Q: What is the starting design, and how does it sit on its target?

The target, an NHL repeat-containing protein from Rotaria sp. Silwood2 (possibly one domain of it): MKYTNISLASATPPITGQVVAGGSLGSNYNQLFAPWGLAVDASGNVYISDHRNSRLMKWAPRSTNGTLVAGIGNGTTGNGSRELSGPMGIFLDQNLTLYIADFYNDRIQKWPPGSTIGMTVADPMPILEAARAAKALPSGSGSSD

The starting 81-residue minibinder: DEIEEAIRILILMMPEIKEVIEELEEAGVSDEEIDEALFELKDELYEELSDEVESIQKNSGVKSIRIDPNGKVYIDESEKQ

The two are predicted to dock like this:
Amino acid sequence: MKYTNISLASATPPITGQVVAGGSLGSNYNQLFAPWGLAVDASGNVYISDHRNSRLMKWAPRSTNGTLVAGIGNGTTGNGSRELSGPMGIFLDQNLTLYIADFYNDRIQKWPPGSTIGMTVADPMPILEAARAAKALPSGSGSSD
Amino acid sequence: DEIEEAIRILILMMPEIKEVIEELEEAGVSDEEIDEALFELKDELYEELSDEVESIQKNSGVKSIRIDPNGKVYIDESEKQ
Repeated sequence: MKYTNISLASATPPITGQVVAGGSLGSNYNQLFAPWGLAVDASGNVYISDHRNSRLMKWAPRSTNGTLVAGIGNGTTGNGSRELSGPMGIFLDQNLTLYIADFYNDRIQKWPPGSTIGMTVADPMPILEAARAAKALPSGSGSSD
Repeated sequence: DEIEEAIRILILMMPEIKEVIEELEEAGVSDEEIDEALFELKDELYEELSDEVESIQKNSGVKSIRIDPNGKVYIDESEKQ
């Protein structure tokens, strides 16, 4: 592993730029904790998977606080329809529906705008098993019914 | 379709992330250092997943935004300019 944060941190001073979300580590609505996934909508709102707070936050342009768009909001984790656990990658469609890799729950959640609950739209395991099998088998004609 | 491809990409990243976490936890690396490694992994994964990942991210402006391990997200390189 040669792409280390040490090299980035020591060689590149902070670039002049506008803070658009967060600002310090924590679980308050003006904070983030190890954020990972990002998306921006056409209006400039930034959507962030706040990984260690198990929530999805939205920052409007020039806002100093985020608003909760998925998860419980206070760092609580769980595997119910209102909960997330360690969300990572995200995708935002043109209708502002979020698709969330709910990492520690091994599921992809769909969260329409304004919803207080999500729904599981994909289980990663069949896709990962199919990808692994295709790599191992020359023909790909294996039965996966 | 674009949504199915995005979901597929999100899924394919998960085992790469799991492997990094497991290796670093076994090595006794702190949670903070693991979080930083995961952030570096994001850039590497996008580089490997080609134009399809880039196309999905291009419409969001994500390429110009940086994340600080300490919870700060800011515009890099003058996206506001």

A: The binder's first helix lies along a largely hydrophobic surface that includes target Phe91, Tyr99, Phe103 and Ile108. Its second helix meets target Trp36 and Arg52, and its second strand forms backbone hydrogen bonds with the target between Gln18 and Gly23. All structures and binding outcomes here are predictions, with no measurements behind them.

Q: What happens with L10D, G71S and I75V?

A: The modelled interface deteriorates sharply, and the starting design stays the working design. First-helix Leu10 had rested against target Gly89, Ile90 and Tyr99, while Gly71 and Ile75 helped pair the second strand with the target. Now no reliable pose emerges. Burying aspartate's charge is a plausible cause, but the edits cannot be separated.

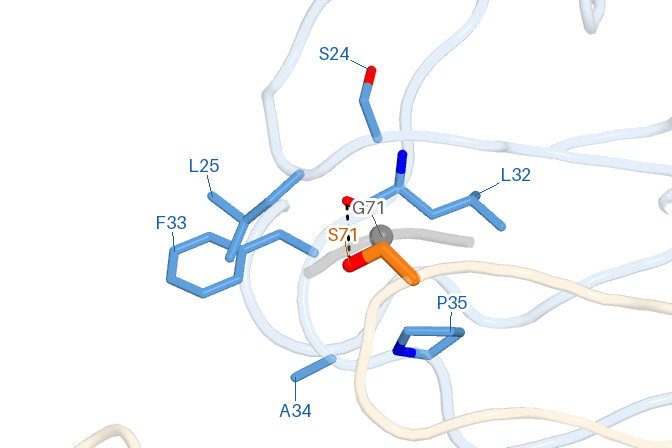
G71S near target Ser24, Leu25 and Leu32, with the old side chain gray, the new one orange and target residues blue. These views use one predicted model apiece and draw its polar contacts as dashes; the discussion ignores those that don't recur across predictions.

Q: And I17L, in the first helix?

A: Predicted binding is essentially unchanged, so Ile17 stays. Leucine touches the same target residues, Trp36, Met88 and Phe103, suggesting that either hydrophobic shape fits.

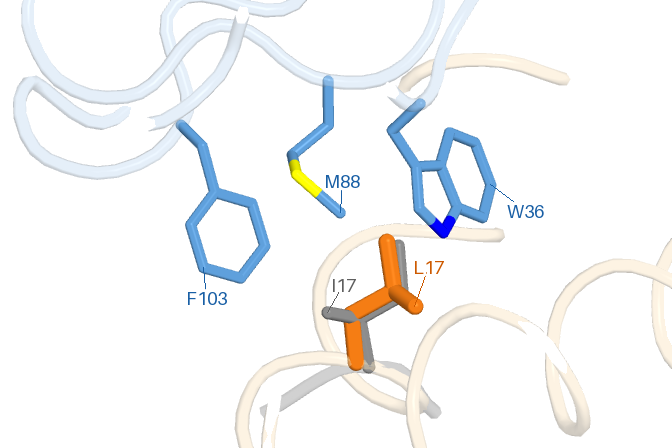
I17L beside target Trp36, Met88 and Phe103.

Q: What about E19L, I21F and V62E?

A: They are predicted to improve binding, and all three enter the working design. In the first helix, Leu19 reaches target Lys135, where glutamate had no stable partner, and Phe21 extends isoleucine's contact with target Phe103 to Tyr104. In the third helix, Glu62 gives up valine's contact with target Ala39. Added aromatic packing may help, though the pose also shifts and no edit is tested alone.

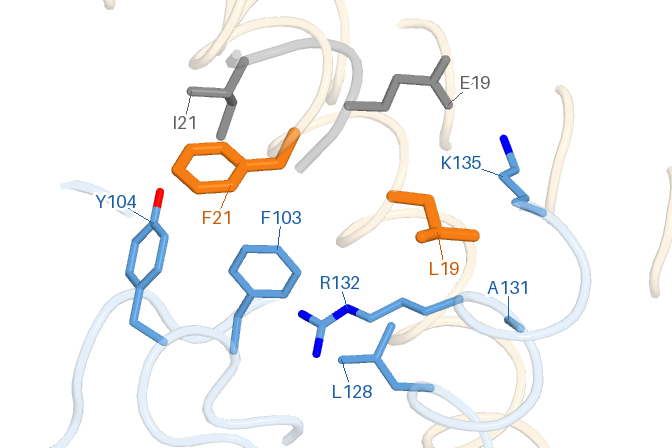
I21F and E19L with target Phe103, Tyr104 and Lys135.

Q: How do L38W and E47Q fare, in the second helix?

A: Predicted binding is greatly reduced, and both are discarded. Leu38 had made a backbone hydrogen bond to target Trp36 and lain against target Met88; tryptophan only grazes Trp36. The binder shifts, and its Phe21 loses target Tyr104. Position 47 makes no lasting contact either way, so tryptophan's bulk is the likelier culprit.

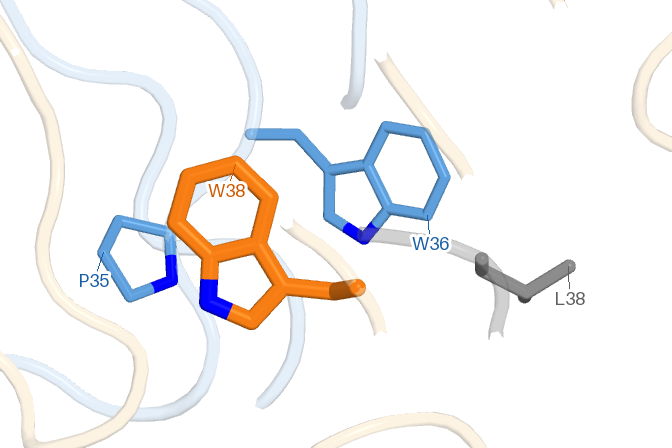
L38W near target Pro35 and Trp36, with the old binder overlaid on the new pose.

Q: What do I7L, L10E and N59Q do?

A: They are predicted to impair binding and are dropped. Leu7 adds target Ile108 to isoleucine's contact with Tyr99, and loop position 59 loses only a faint contact. Glu10 keeps target Gly89 and gains Phe91, but gives up Ile90, Tyr99 and Ile108. Binder Leu38 also loses its hydrogen bond. A carboxylate probably suits the nonpolar site around position 10 poorly.

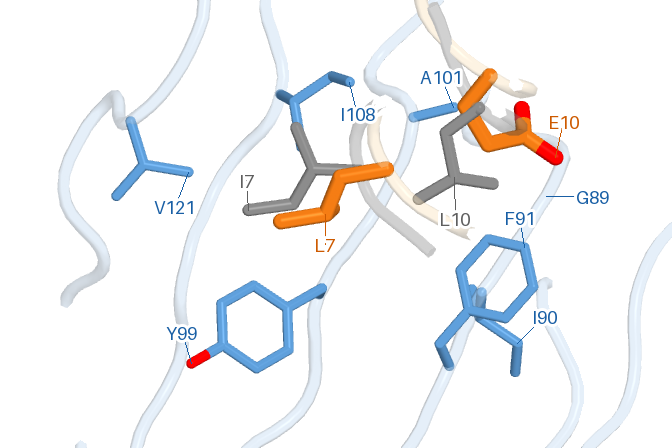
L10E and I7L with target Ile90, Phe91, Tyr99 and Ile108.

Q: And M14F with P15I, in the first helix?

A: The modelled interface improves, and the working design takes both. Phe14 keeps methionine's contacts with target Phe103, Asp106 and Pro124, losing Ala101. Ile15 meets target Ile127 and Leu128, as proline did, and binder Glu23 gains a salt bridge to target Lys135. The edited residues find no new partners, so the benefit may come from aromatic packing or from removing a helix-disrupting proline.

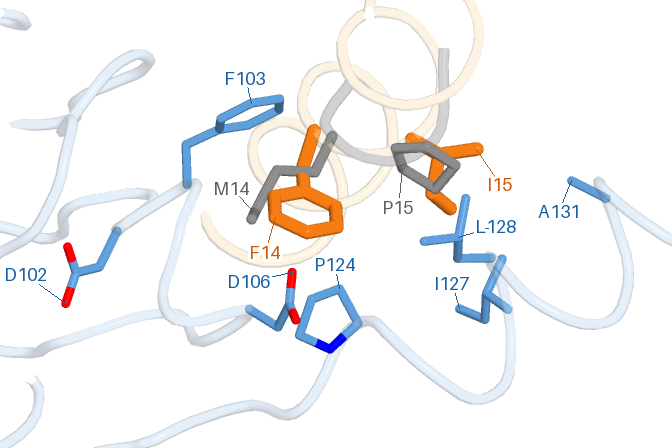
M14F and P15I against target Phe103, Pro124, Ile127 and Leu128.

Q: What follows from E23Y, I56Q and K58W?

A: Predicted binding holds about level, and none is kept. Tyr23 forfeits the salt bridge to target Lys135. In the loop, Gln56 touches target Phe91 as isoleucine did, and Trp58 reaches target Leu38, where lysine had no regular contact. Gains and losses may cancel, or each may matter little.

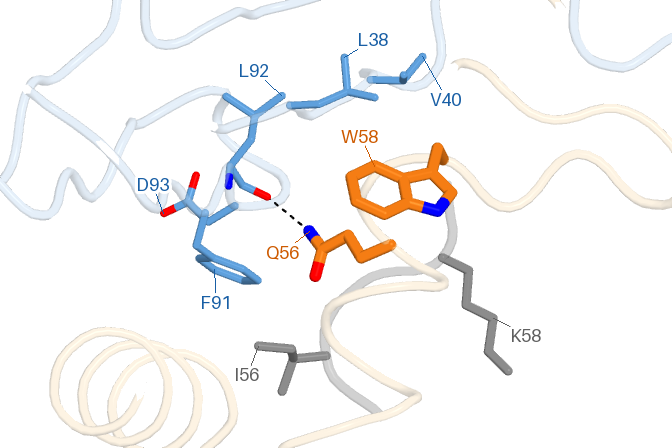
I56Q and K58W near target Leu38 and Phe91, with the old binder overlaid on the new pose.

Q: And E23Q, I56R and Q57F?

A: Again predicted binding is about the same, and the working design stands. Arg56 retains target Phe91, while Phe57 loses glutamine's contact with it, and the pose moves. Gln23 also loses the bridge to target Lys135, which therefore looks dispensable.

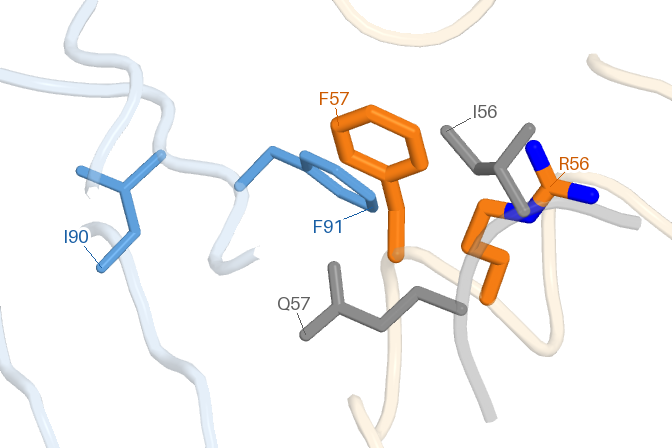
Q57F and I56R near target Ile90 and Phe91, with the old binder overlaid on the new pose.

Q: What about I3M and I15V, in the first helix?

A: They leave predicted binding much as it was and are not adopted. Met3 still meets target Tyr99, and Val15 still meets target Ile127 and Leu128. Both sites seem to accept hydrophobic side chains of differing length.

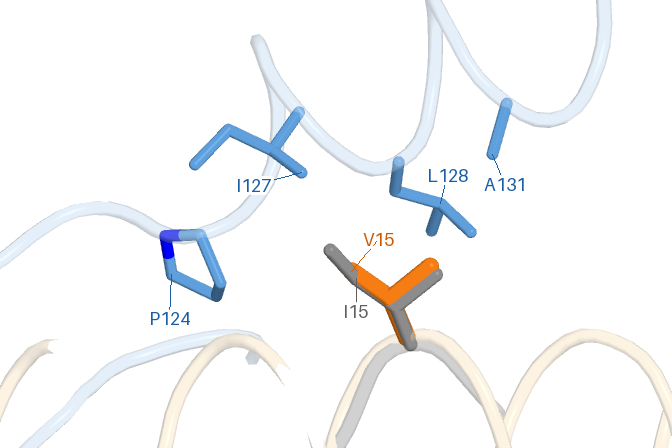
I15V beside target Ile127 and Leu128.

Q: How do the loop edits Q57R and K58P fare?

A: The modelled interface neither improves nor deteriorates appreciably, so both are left out. Arg57 takes over glutamine's contact with target Phe91, and proline, like lysine, has no consistent partner. This loop appears permissive.

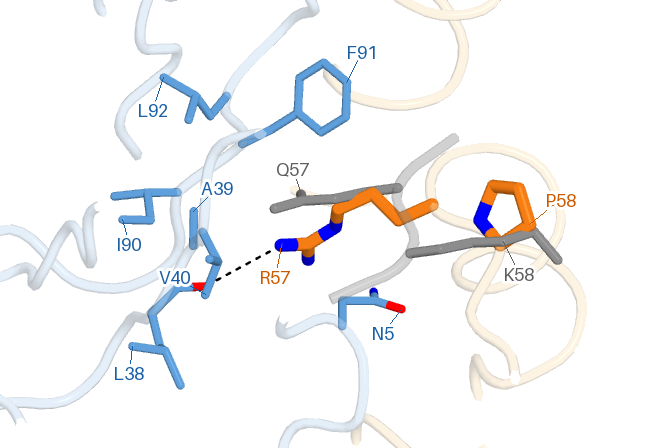
Q57R and K58P near target Leu38, Val40 and Phe91.

Q: And L10I with L19I?

A: Predicted binding is practically unchanged, and the leucines remain. Ile10 keeps target Ile90, Tyr99 and Ile108, trading Gly89 for Phe91 and Ala101. Ile19 touches target Leu128, as Leu19 does in the working design. Preserving size and hydrophobicity probably explains the tolerance.

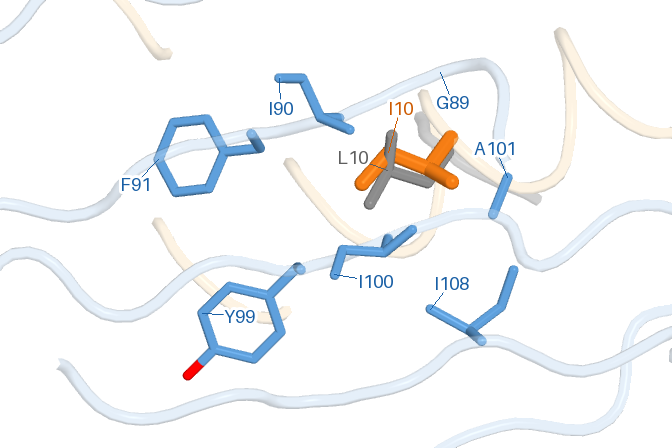
L10I among target Ile90, Phe91, Tyr99 and Ile108.

Q: What does I65L do in the first strand?

A: It makes little difference to predicted binding and is set aside. The side chain exchanges target Ile6 and Leu38 for Tyr3 and Val46, apparently one hydrophobic resting place for another.

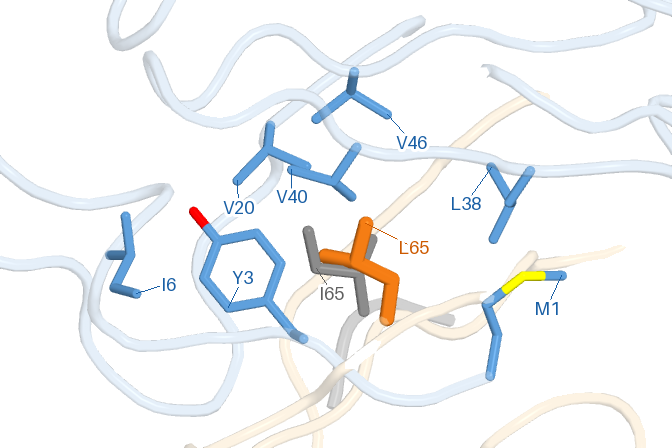
I65L among target Tyr3, Ile6, Leu38 and Val46.

Q: And F39L, in the second helix?

A: Predicted binding is improved, and Leu39 joins the working design. Phenylalanine only brushed target Pro35 and Trp36, whereas leucine settles against Trp36. Binder Leu45 loses that tryptophan, while binder Asp31 and Lys72 gain contacts with target Arg52 and Val19. This edit comes alone, so it earns the credit, perhaps because the smaller side chain lets the helix seat better.

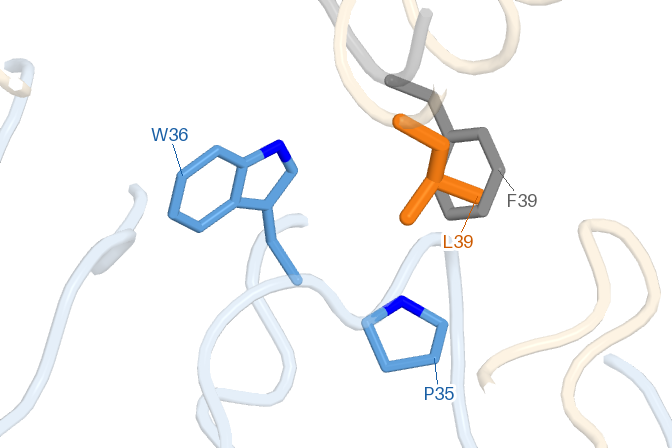
F39L beside target Pro35 and Trp36.

Q: What happens with E77K?

A: Predicted binding stays about level, and Glu77 is retained. Either side chain at this loop position only skims target Thr16, which may be why reversing the charge matters so little.

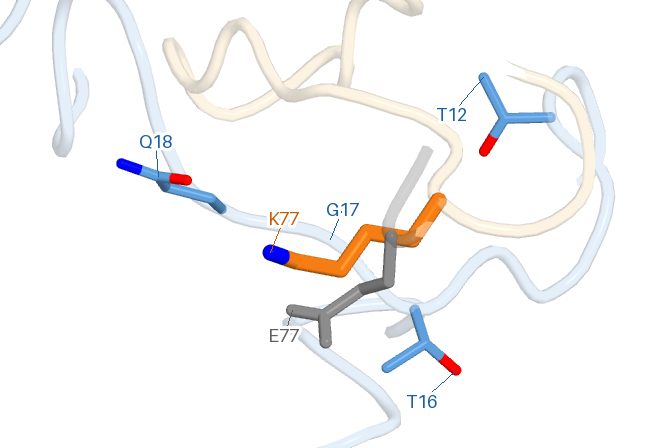
E77K near target Thr16 and Gln18.

Q: And D43N, in the second helix?

A: Predicted binding is effectively unchanged, so the edit is not carried forward. Aspartate's marginal contact with target Met1 disappears, and it seems to have contributed little.

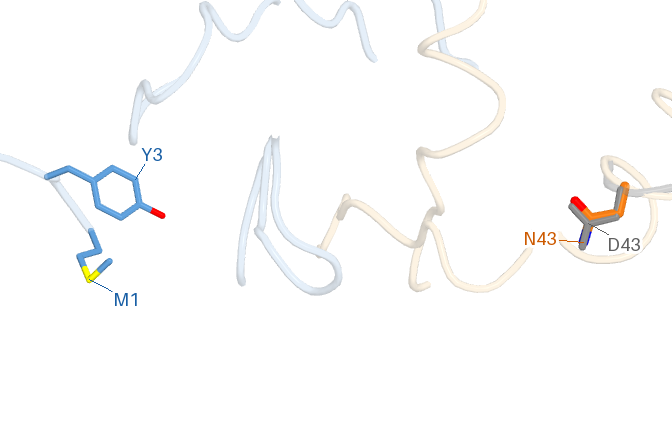
D43N near target Met1 and Tyr3.

Q: What about L10F, E22D and D35K?

A: The modelled interface deteriorates severely, and all three are rejected. Asp22 preserves glutamate's salt bridge to target Arg132, but Lys35 replaces the second helix's bridge to target Arg52 with a nearby like charge. Phe10 keeps leucine's partners and adds target Phe91, Ile100 and Ala101, yet the pose shifts and binder Ile17, Lys18 and Phe21 each lose an interaction. Repulsion, crowding or both could be responsible.

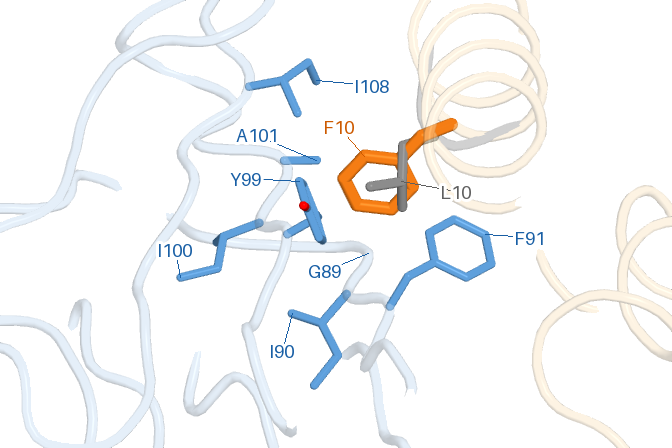
L10F among target Ile90, Phe91, Tyr99 and Ile108.

Q: Which design comes out best overall?

A: The one carrying M14F, P15I, E19L, I21F, F39L and V62E. Its predicted binding is greatly improved over the start, and its interface is modelled with confidence. In this model, binder Glu62 lies against target Ala39 and Val40 and hydrogen-bonds to the Val40 backbone.

Its sequence is: DEIEEAIRILILMFIEIKLVFEELEEAGVSDEEIDEALLELKDELYEELSDEVESIQKNSGEKSIRIDPNGKVYIDESEKQ

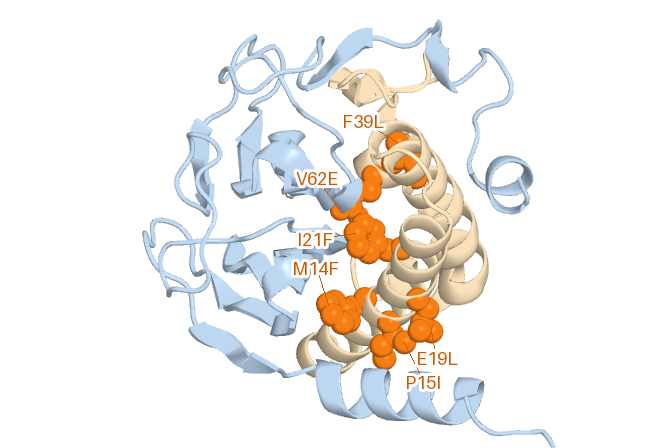
The whole final complex, with the target pale blue, the binder pale orange and side chains that differ from the start as orange spheres.

Q: So what does this target want from a binder?

A: The predictions favor a hydrophobic first-helix face. Binder position 10 suits leucine or isoleucine against target Ile90, Tyr99 and Ile108. Phenylalanines at 14 and 21 flank target Phe103, and aliphatic residues at 15 and 19 cover target Leu128, although these arrived in groups. Around target Trp36, the models favor leucine or isoleucine at binder position 17 and leucine at 38 and 39.

The best model also pairs binder Lys18, Glu22 and Asp35 with target Asp106, Arg132 and Arg52, respectively, and keeps the second strand's backbone hydrogen bonds. Binder positions 23, 43, 56 to 58 and 77 look tolerant.

The predictions argue against an acidic or aromatic residue at binder position 10, tryptophan at 38 and a positive charge facing target Arg52, though each of these was tried only alongside other edits.